# Interface changes in a nanobody designed against a Bradyrhizobium response regulator

The target was a response regulator from *Bradyrhizobium*.

Target sequence: MQGTGVTILVVEDEQLIRDMVADALSDGGFEAEVAVSGEDAVSLLQGNQTKYRALVTDINLFGKLDGWQVGHRARELNPDISVIYMTGAAADQWPAHGVPNSILLTKPFAPAQIVTAVAQLLNTGTPPAQS

Starting nanobody, numbered sequentially: EVQLVESGGGVVQPGGSLRLSCAASGFTFSDYWMYWYRQAAGIERELIASINSNGKPYYVDSVKGRFTISRDNSENTMYLQMNSLRAEDTGLYYCATDHTENGLPFLVWGQGTLVTVSS

Backbone model:
């Protein structure tokens, strides 16, 4: 089963990280749609509450909404959405601010870690094979 | 065992050039994204350039146009050509790639190679 039709919303205001993450997700078989701010991300989520199977968001975003708030809003709109946070210095805030069953990736991380995290969270009927 | 060994660091004057190498072993090099990070004193490591398995490069703005990342899959080696070096480029340069252990992804790092840009 390919990931065709599985859309991941990526929220990142830095072009290098945004481009790398989108390319890595595409290589992993997912469709990536990007938002450059928390406000844009919430607007996209409101426009189609079931389109996105996962949200990958940086914490520090331009504008008024940070990634914690985007994650919470996403779960209010779609309780089943998988959430992955990318953070540098805010990892200690994750227990208080992160949504349940989310994944935290602390910088520095490789973009392939995001693909693995998405695949693991979206595994609904077949756990990853492990030995 | 995944191993990454950087080389090519040294002392150069502003405006000078260096070429860093990262020799890789213990994995199928051509299948993996490779990364260069830089760490200045008192600062956390920062990603500066990466190259995916297809050879597409990515750069932060501060090095774009001055640095060139490349890979030679037949030699299991990644390179960073650094031109027009500035004092702010001083730091420890690490190569990295991803790895998964017990289902948890993380970066595997080299030991680093020191670049000093001083007048």
């Amino acid at each position: 089963m390919q990931g065709t039709g599985v859309t991941i919303l990526v929220v990142e205001d830095e072009q290098l990280i945004r481009d790398m993450v989108a390319d890595a997700l595409s290589d992993g078989g997912f469709e990536a749609e990007v938002a450059v701010s928390g406000e844009d991300a919430v607007s996209l989520l409101q426009g189609n509450q079931t389109k996105y199977r996962a949200l990958v968001t940086d914490i520090n975003l331009f504008g008024k909404l940070d990634g914690w708030q985007v994650g919470h809003r996403a779960r209010e709109l779609n309780p089943d959405i998988s959430v992955i946070y990318m953070t540098g210095a805010a990892a200690d805030q994750w227990p208080a601010h992160g949504v349940p069953n989310s994944i935290l990736l602390t910088k520095p991380f490789a973009p392939a870690q995001i693909v693995t995290a998405v695949a693991q969270l979206l595994n609904t009927g077949t756990p990853p094979a492990q030995s | 065992e995944v191993q990454l060994v950087e080389s090519g660091g040294g002392v150069v004057q502003p405006g000078g050039s260096l070429r860093l190498s990262c020799a890789a072993s213990g994995f199928t090099f051509s299948d993996y994204w490779m990364y260069w990070y830089r760490q200045a004193a008192g600062i956390e490591r920062e990603l500066i350039a990466s190259i995916n398995s297809n050879g597409k490069p990515y750069y932060v703005d501060s090095v774009k146009g001055r640095f060139t990342i490349s890979r030679d899959n037949s030699e299991n080696t990644m390179y960073l050509q650094m031109n027009s070096l500035r004092a702010e480029d001083t730091g420890l340069y690490y190569c990295a790639t991803d790895h998964t252990e017990n289902g948890l992804p993380f970066l595997v790092w080299g030991q680093g190679t020191l670049v000093t840009v001083s007048s």

All structures and shifts in binding were computed, and none was checked by experiment.

## 1. Positions 35, 58, 59 and 98

The first variant put phenylalanine in place of the nanobody's Tyr35, isoleucine in place of Tyr58, tryptophan in place of Tyr59 and asparagine in place of Asp98. On the target, Tyr35 had touched Ala110 and Pro111; Tyr58, Asp19, Met20 and Asp23; Tyr59, marginally, Leu16; and Asp98, Ala112. The variant came out far behind the start in the prediction. No reliable complex emerged, leaving the cause unclear.

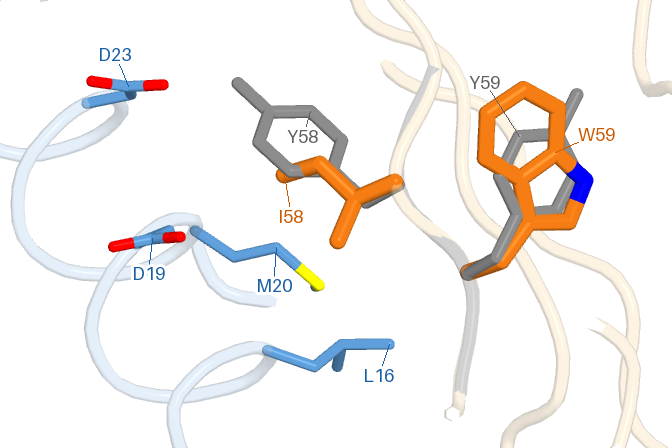
Isoleucine 58 and tryptophan 59 overlaid on the starting pose near target Leu16, Asp19, Met20 and Asp23 (old side chains gray, new orange, target blue). Each close-up shows one of several predicted models, with close polar atoms joined by dashes; the text follows the consensus of the predictions, so the two can differ.

## 2. Positions 35, 58, 105 and 106

Arginine stood in place of Tyr35, leucine in place of Tyr58, asparagine in place of Pro105 and isoleucine in place of Phe106. Pro105 had rested against target Gln113 and Thr116, while Phe106 grazed Gln113. By the model, binding became far less likely. Without a dependable pose, no single change could be blamed.

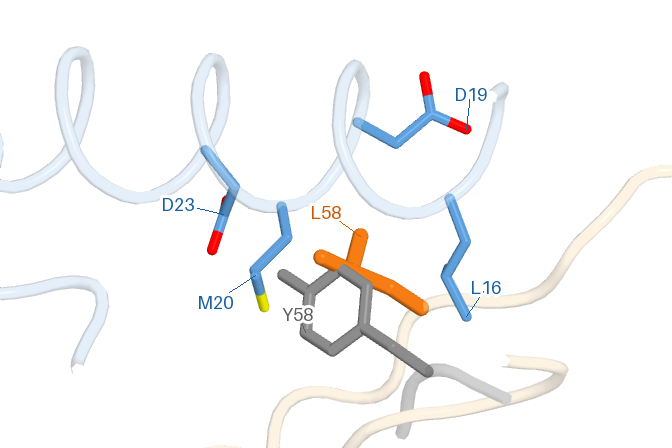
Leucine in place of Tyr58, beside target Leu16, Asp19, Met20 and Asp23.

## 3. Positions 50 and 52

In CDR2, arginine went in place of Ser50, which had brushed target Met20, and glycine in place of Asn52, which had no stable contact. The prediction put this variant far behind and could not position it confidently. A bulky charge may have suited the methionine poorly.

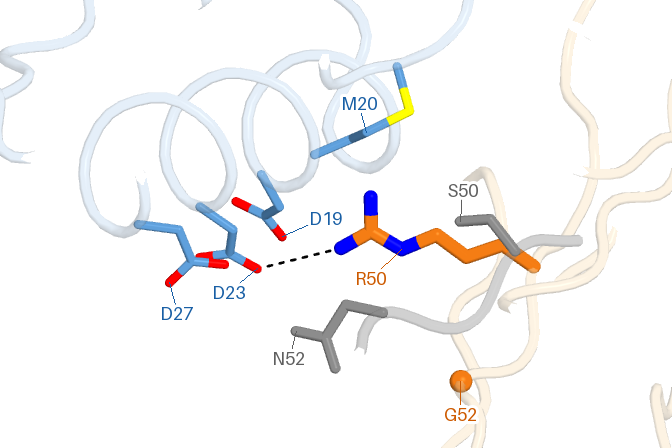
Arginine 50 and glycine 52, with target Asp19, Met20, Asp23 and Asp27.

## 4. Position 58

Leucine in place of Tyr58, alone, removed a ring that lay against target Asp19, Met20 and Asp23 and hydrogen-bonded to Asp23. The variant came out far ahead in the prediction and became the working design.

Leucine still touched Asp19 and Met20, and binder Tyr35 now reached Met20. Binder Tyr37 lost its hydrogen bond to the target's Phe109 backbone, and Asp98 its packing against target Ala112. A smaller nonpolar side chain probably fitted this helix well enough to outweigh the lost hydrogen bonds.

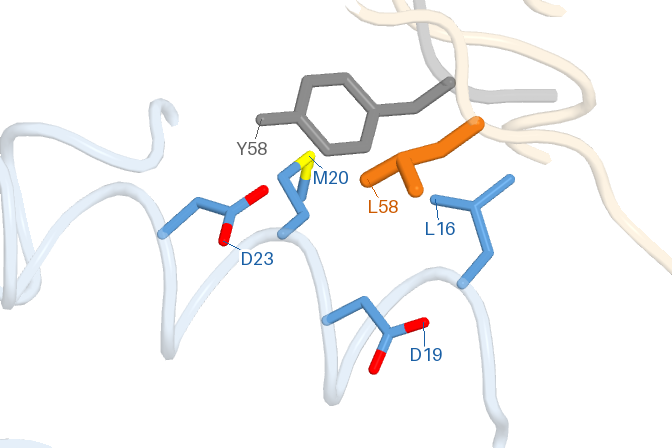
Leucine in place of Tyr58, with target Leu16, Asp19, Met20 and Asp23.

## 5. Positions 53, 54, 99 and 100

Four residues without stable contacts changed: aspartate in place of Ser53, arginine in place of Asn54, glycine in place of His99 and tyrosine in place of Thr100. The model judged binding more likely, and all four were kept. Arg54 formed a salt bridge with target Asp27, a plausible but unisolated source of the gain. Asp53 brought a like charge near Asp27, and Tyr100 grazed target Ala112.

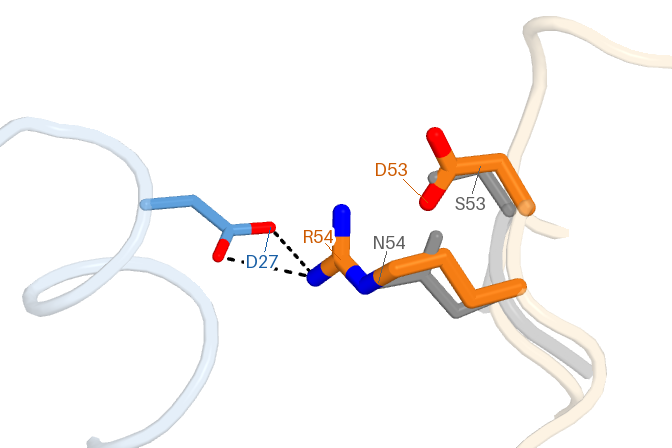
Arginine 54 and aspartate 53, with target Asp27.

## 6. Position 33

Tyrosine was tried in place of Trp33, whose indole spanned target Met20, Asp23, Ala24 and Pro111. This fell far behind the working design in the prediction. Tyrosine hydrogen-bonded to target Asp27 but lost that packing, suggesting that one polar bond could not replace a broad ring bridging two helices.

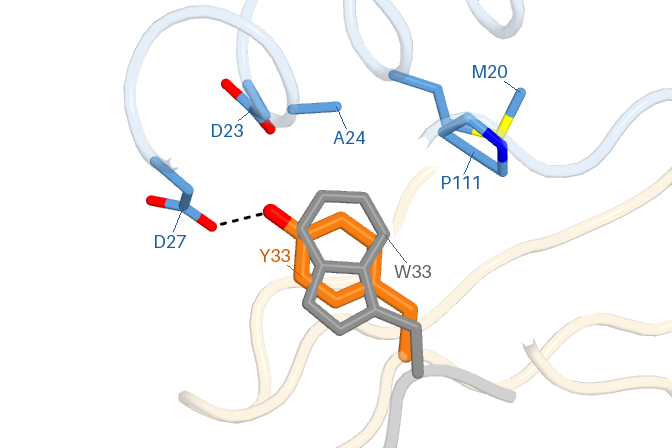
Tyrosine in place of Trp33, with target Met20, Asp23, Ala24, Asp27 and Pro111.

## 7. Positions 32 and 50

This variant carried serine in place of Tyr32, which had no lasting contact, and leucine in place of Ser50, which skimmed target Leu16 and Met20. It came out ahead in the prediction and became the working design.

Leu50 settled against Met20 and Leu58 reached Leu16, while binder Trp33 and Tyr35 gave up Met20 and Val60 gave up Leu16. Leucine probably covered this hydrophobic patch better, although Ser32 may have contributed.

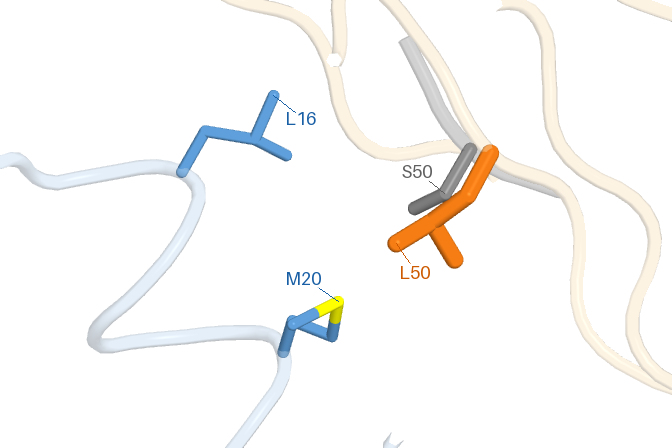
Leucine in place of Ser50, with target Leu16 and Met20.

## 8. Positions 50 and 105

Isoleucine went in place of Leu50, a partner of target Met20, and alanine in place of Pro105, which lay against target Ala112, Gln113 and Thr116. Binding was less likely, by the model. Alanine retained only Ala112; Ile50 touched target Leu16 and Met20, but Leu58 lost Met20. Either loss might have outweighed the packing gained by binder Val60 and Tyr100.

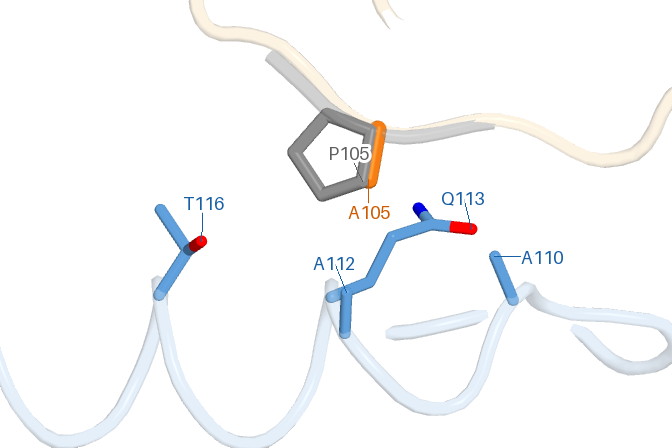
Alanine in place of Pro105, with target Ala110, Ala112, Gln113 and Thr116.

## 9. Position 98

Glutamate in place of Asp98 lengthened a side chain that grazed target Ala110, Pro111 and Ala112. The prediction was essentially level, so aspartate stayed. Glutamate leaned on Ala110, a contact that apparently added little.

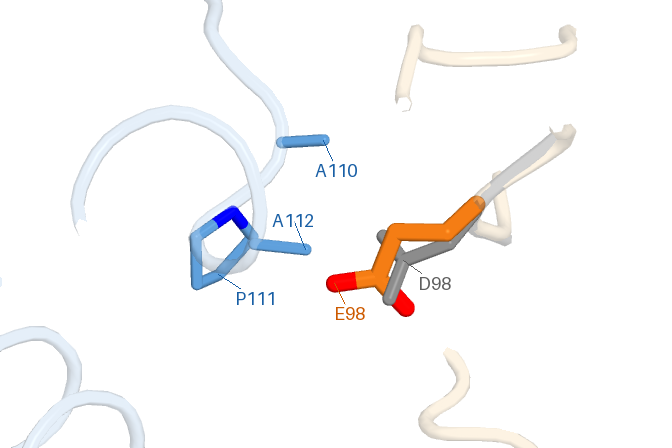
Glutamate in place of Asp98, with target Ala110, Pro111 and Ala112.

## 10. Position 58

Tyrosine returned in place of Leu58, which had covered target Leu16, Asp19 and Met20. The model found this variant far less likely to bind. Tyrosine regained its hydrogen bond to target Asp23 but lacked the Met20 contact. Binder Asn52 also bonded to Asp23, while Lys56 lost its salt bridge there. Nonpolar fit again seemed to matter more than extra hydrogen bonds.

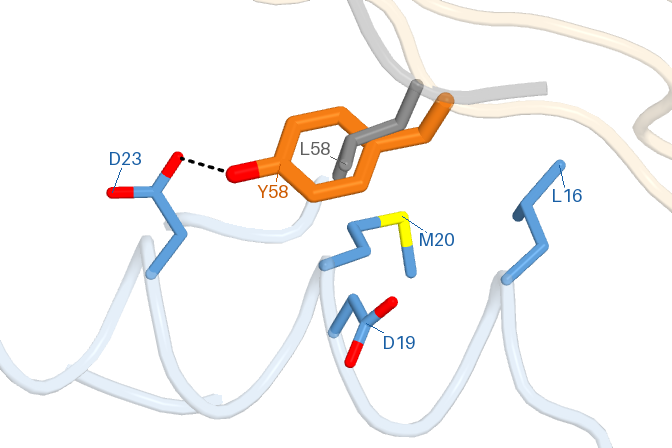
Tyrosine in place of Leu58, with target Leu16, Asp19, Met20 and Asp23.

## 11. Positions 58, 100, 106 and 107

The changes were isoleucine in place of both Leu58 and Leu107, phenylalanine in place of Tyr100 and tyrosine in place of Phe106. Leu58 had covered the target's Met20 patch and Leu107 its Pro108–Ala110 loop; both aromatics made only glancing contacts. In the prediction, the variant finished far behind. Ile107 preserved the loop contacts and Phe100 met target Ala112, but Ile58 lost Met20, possibly because isoleucine branches closer to the backbone.

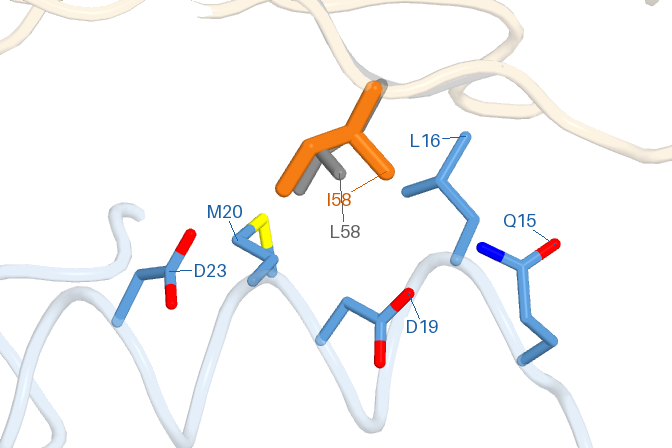
Isoleucine in place of Leu58, with target Leu16, Asp19, Met20 and Asp23.

## 12. Positions 33, 54, 56 and 100

Tyrosine stood in place of Trp33, asparagine in place of Arg54, arginine in place of Lys56 and tryptophan in place of Tyr100. Trp33 had touched target Asp23, Ala24 and Pro111, while Arg54 and Lys56 paired with target Asp27 and Asp23. Modelled binding became far less likely.

Arg56 kept the salt bridge and Trp100 met target Ala112. Likelier causes were the lost packing at 33, the lost bridge at 54 and Leu58's separation from target Leu16 and Met20.

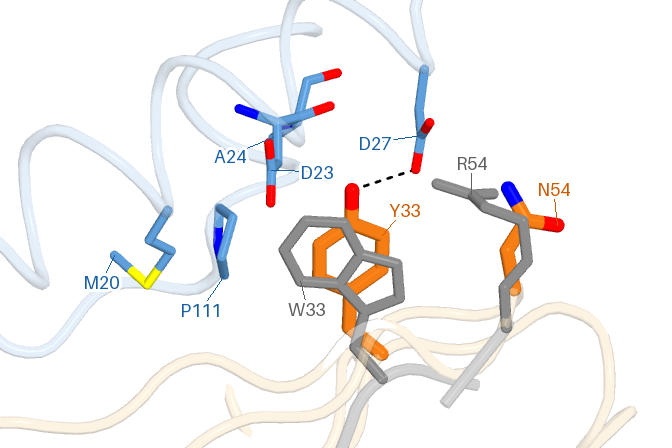
Tyrosine 33 and asparagine 54, with target Met20, Asp23, Ala24, Asp27 and Pro111.

## 13. Positions 50, 57, 58 and 105

This variant combined serine in place of Leu50, threonine in place of Pro57, tyrosine in place of Leu58 and aspartate in place of Pro105. Both leucines had touched target Met20, and Pro105 the target's Ala112–Thr116 stretch; Pro57 had no stable partner. It came out far behind in the prediction. Despite hydrogen bonds from Tyr58 to target Asp23 and Asp105 to Thr116, positions 50 and 58 largely released Met20, which probably contributed.

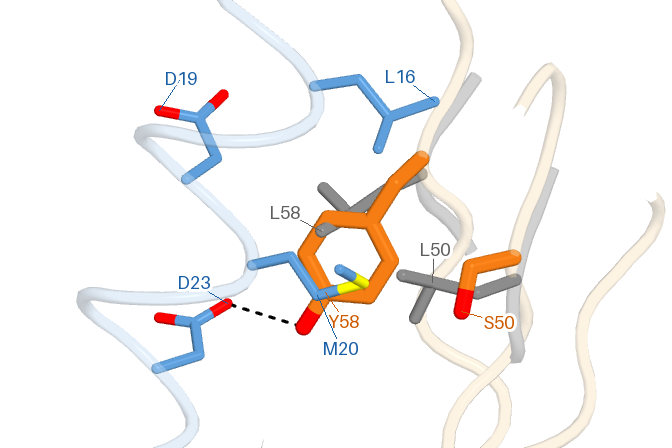
Tyrosine 58 and serine 50, with target Leu16, Asp19, Met20 and Asp23.

## 14. Positions 31, 50, 53 and 104

Leucine went in place of Asp31, serine in place of both Leu50 and Asp53, and lysine in place of Leu104. Only Leu50 had made firm contact, with target Met20. The model rated binding less likely. Ser50 merely brushed Met20, and the other new residues made no stable contact. Binder Trp33 and Tyr35 returned to Met20, apparently without making up for the leucine.

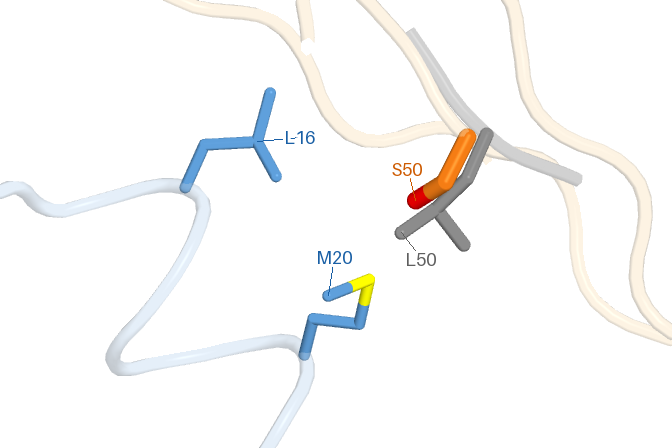
Serine in place of Leu50, with target Leu16 and Met20.

## 15. Positions 98 and 105

CDR3 received tyrosine in place of Asp98, which skimmed target Ala110–Ala112, and asparagine in place of Pro105, which met target Ala112, Gln113 and Thr116. The prediction left this variant far behind, with no trustworthy pose. Crowding by tyrosine or loss of proline's rigidity could have been responsible.

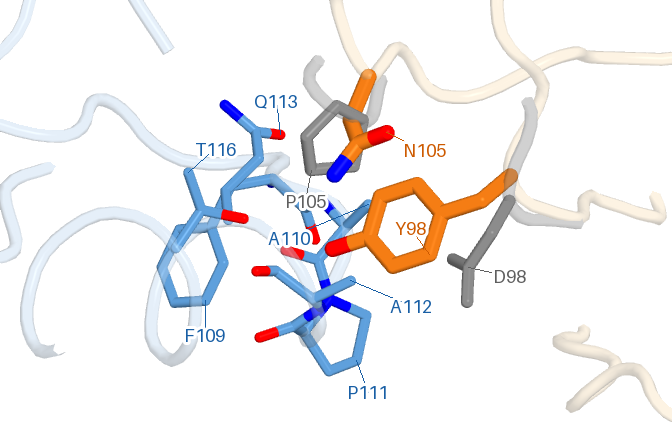
Tyrosine 98 and asparagine 105 overlaid on the working design's pose, with target Phe109–Gln113 and Thr116.

## 16. Position 53

Arginine in place of Asp53 reversed a negative charge near target Asp27. By the model, binding was about as likely as before, and aspartate remained. Arginine scarcely reached Asp27 and formed no salt bridge, suggesting that charge mattered little here.

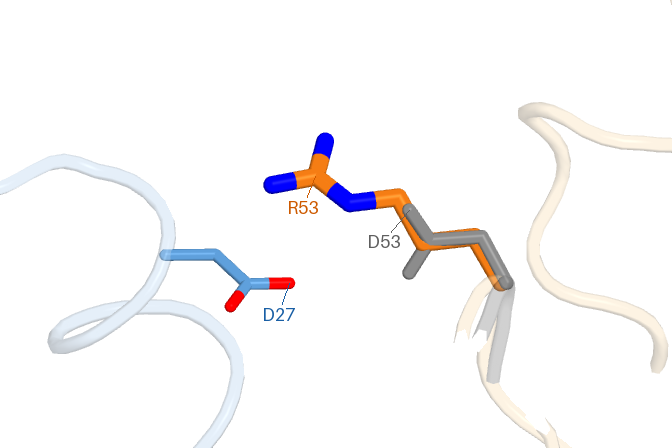
Arginine in place of Asp53, with target Asp27.

## 17. Positions 57, 58, 104 and 106

Threonine stood in place of Pro57, tyrosine in place of Leu58, and proline in place of both Leu104 and Phe106. Only Leu58 had packed closely, against target Leu16, Asp19 and Met20. The variant was far less likely to bind, by the model, and no convincing complex formed. Tyr58 had already proved unfavorable alone, and the prolines may have distorted CDR3.

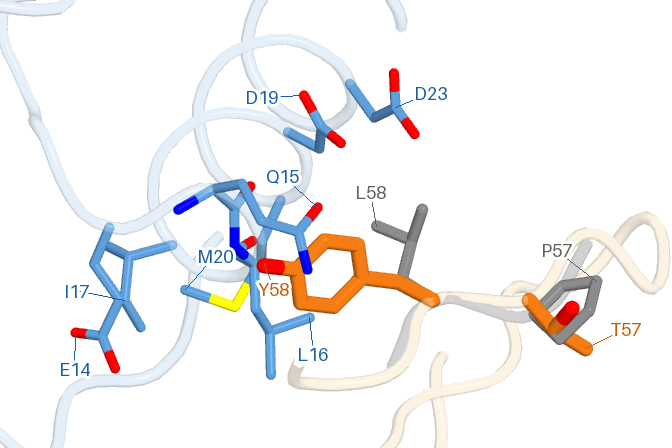
Tyrosine 58 and threonine 57 overlaid on the working design's pose, with target Leu16, Asp19, Met20 and Asp23.

## The resulting design

Variant 7 was the overall best, far ahead of the start in the prediction and with a confidently modelled interface. It had acquired Ser32, Leu50, Asp53, Arg54, Leu58, Gly99 and Tyr100.

Final sequence: EVQLVESGGGVVQPGGSLRLSCAASGFTFSDSWMYWYRQAAGIERELIALINDRGKPLYVDSVKGRFTISRDNSENTMYLQMNSLRAEDTGLYYCATDGYENGLPFLVWGQGTLVTVSS

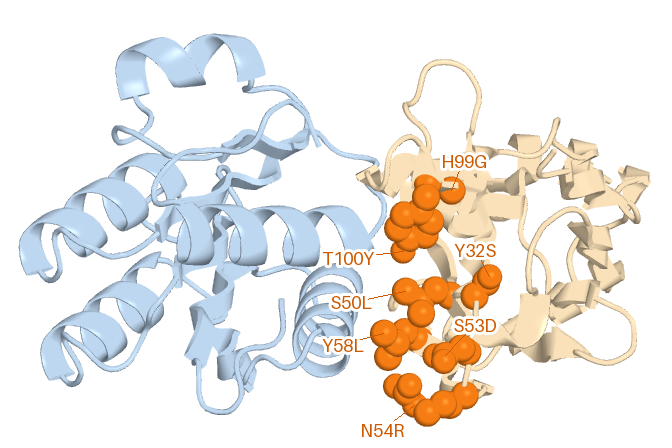
The final complex, with the target pale blue, the nanobody pale orange and changed side chains as orange spheres.

The predictions favored nonpolar cover for target Leu16 and Met20, supplied by binder Leu47, Leu50 and Leu58. Evidence was strongest for leucine at 58, since position 50 was never changed alone. They also favored tryptophan at 33, spanning target Ala24 and Pro111, and designs with positive side chains at 54 and 56 facing target Asp27 and Asp23. Binder Pro105 met the target's Ala112–Thr116 stretch, while Tyr35, Tyr37, Leu107 and Trp109 covered target Pro108–Pro111.

By the model, the clearest choices to avoid were tyrosine at 33 or 58, each trading nonpolar contact for a hydrogen bond. Isoleucine at 58 and replacements of Tyr35, Leu50 or Pro105 also fell behind, though always alongside other changes.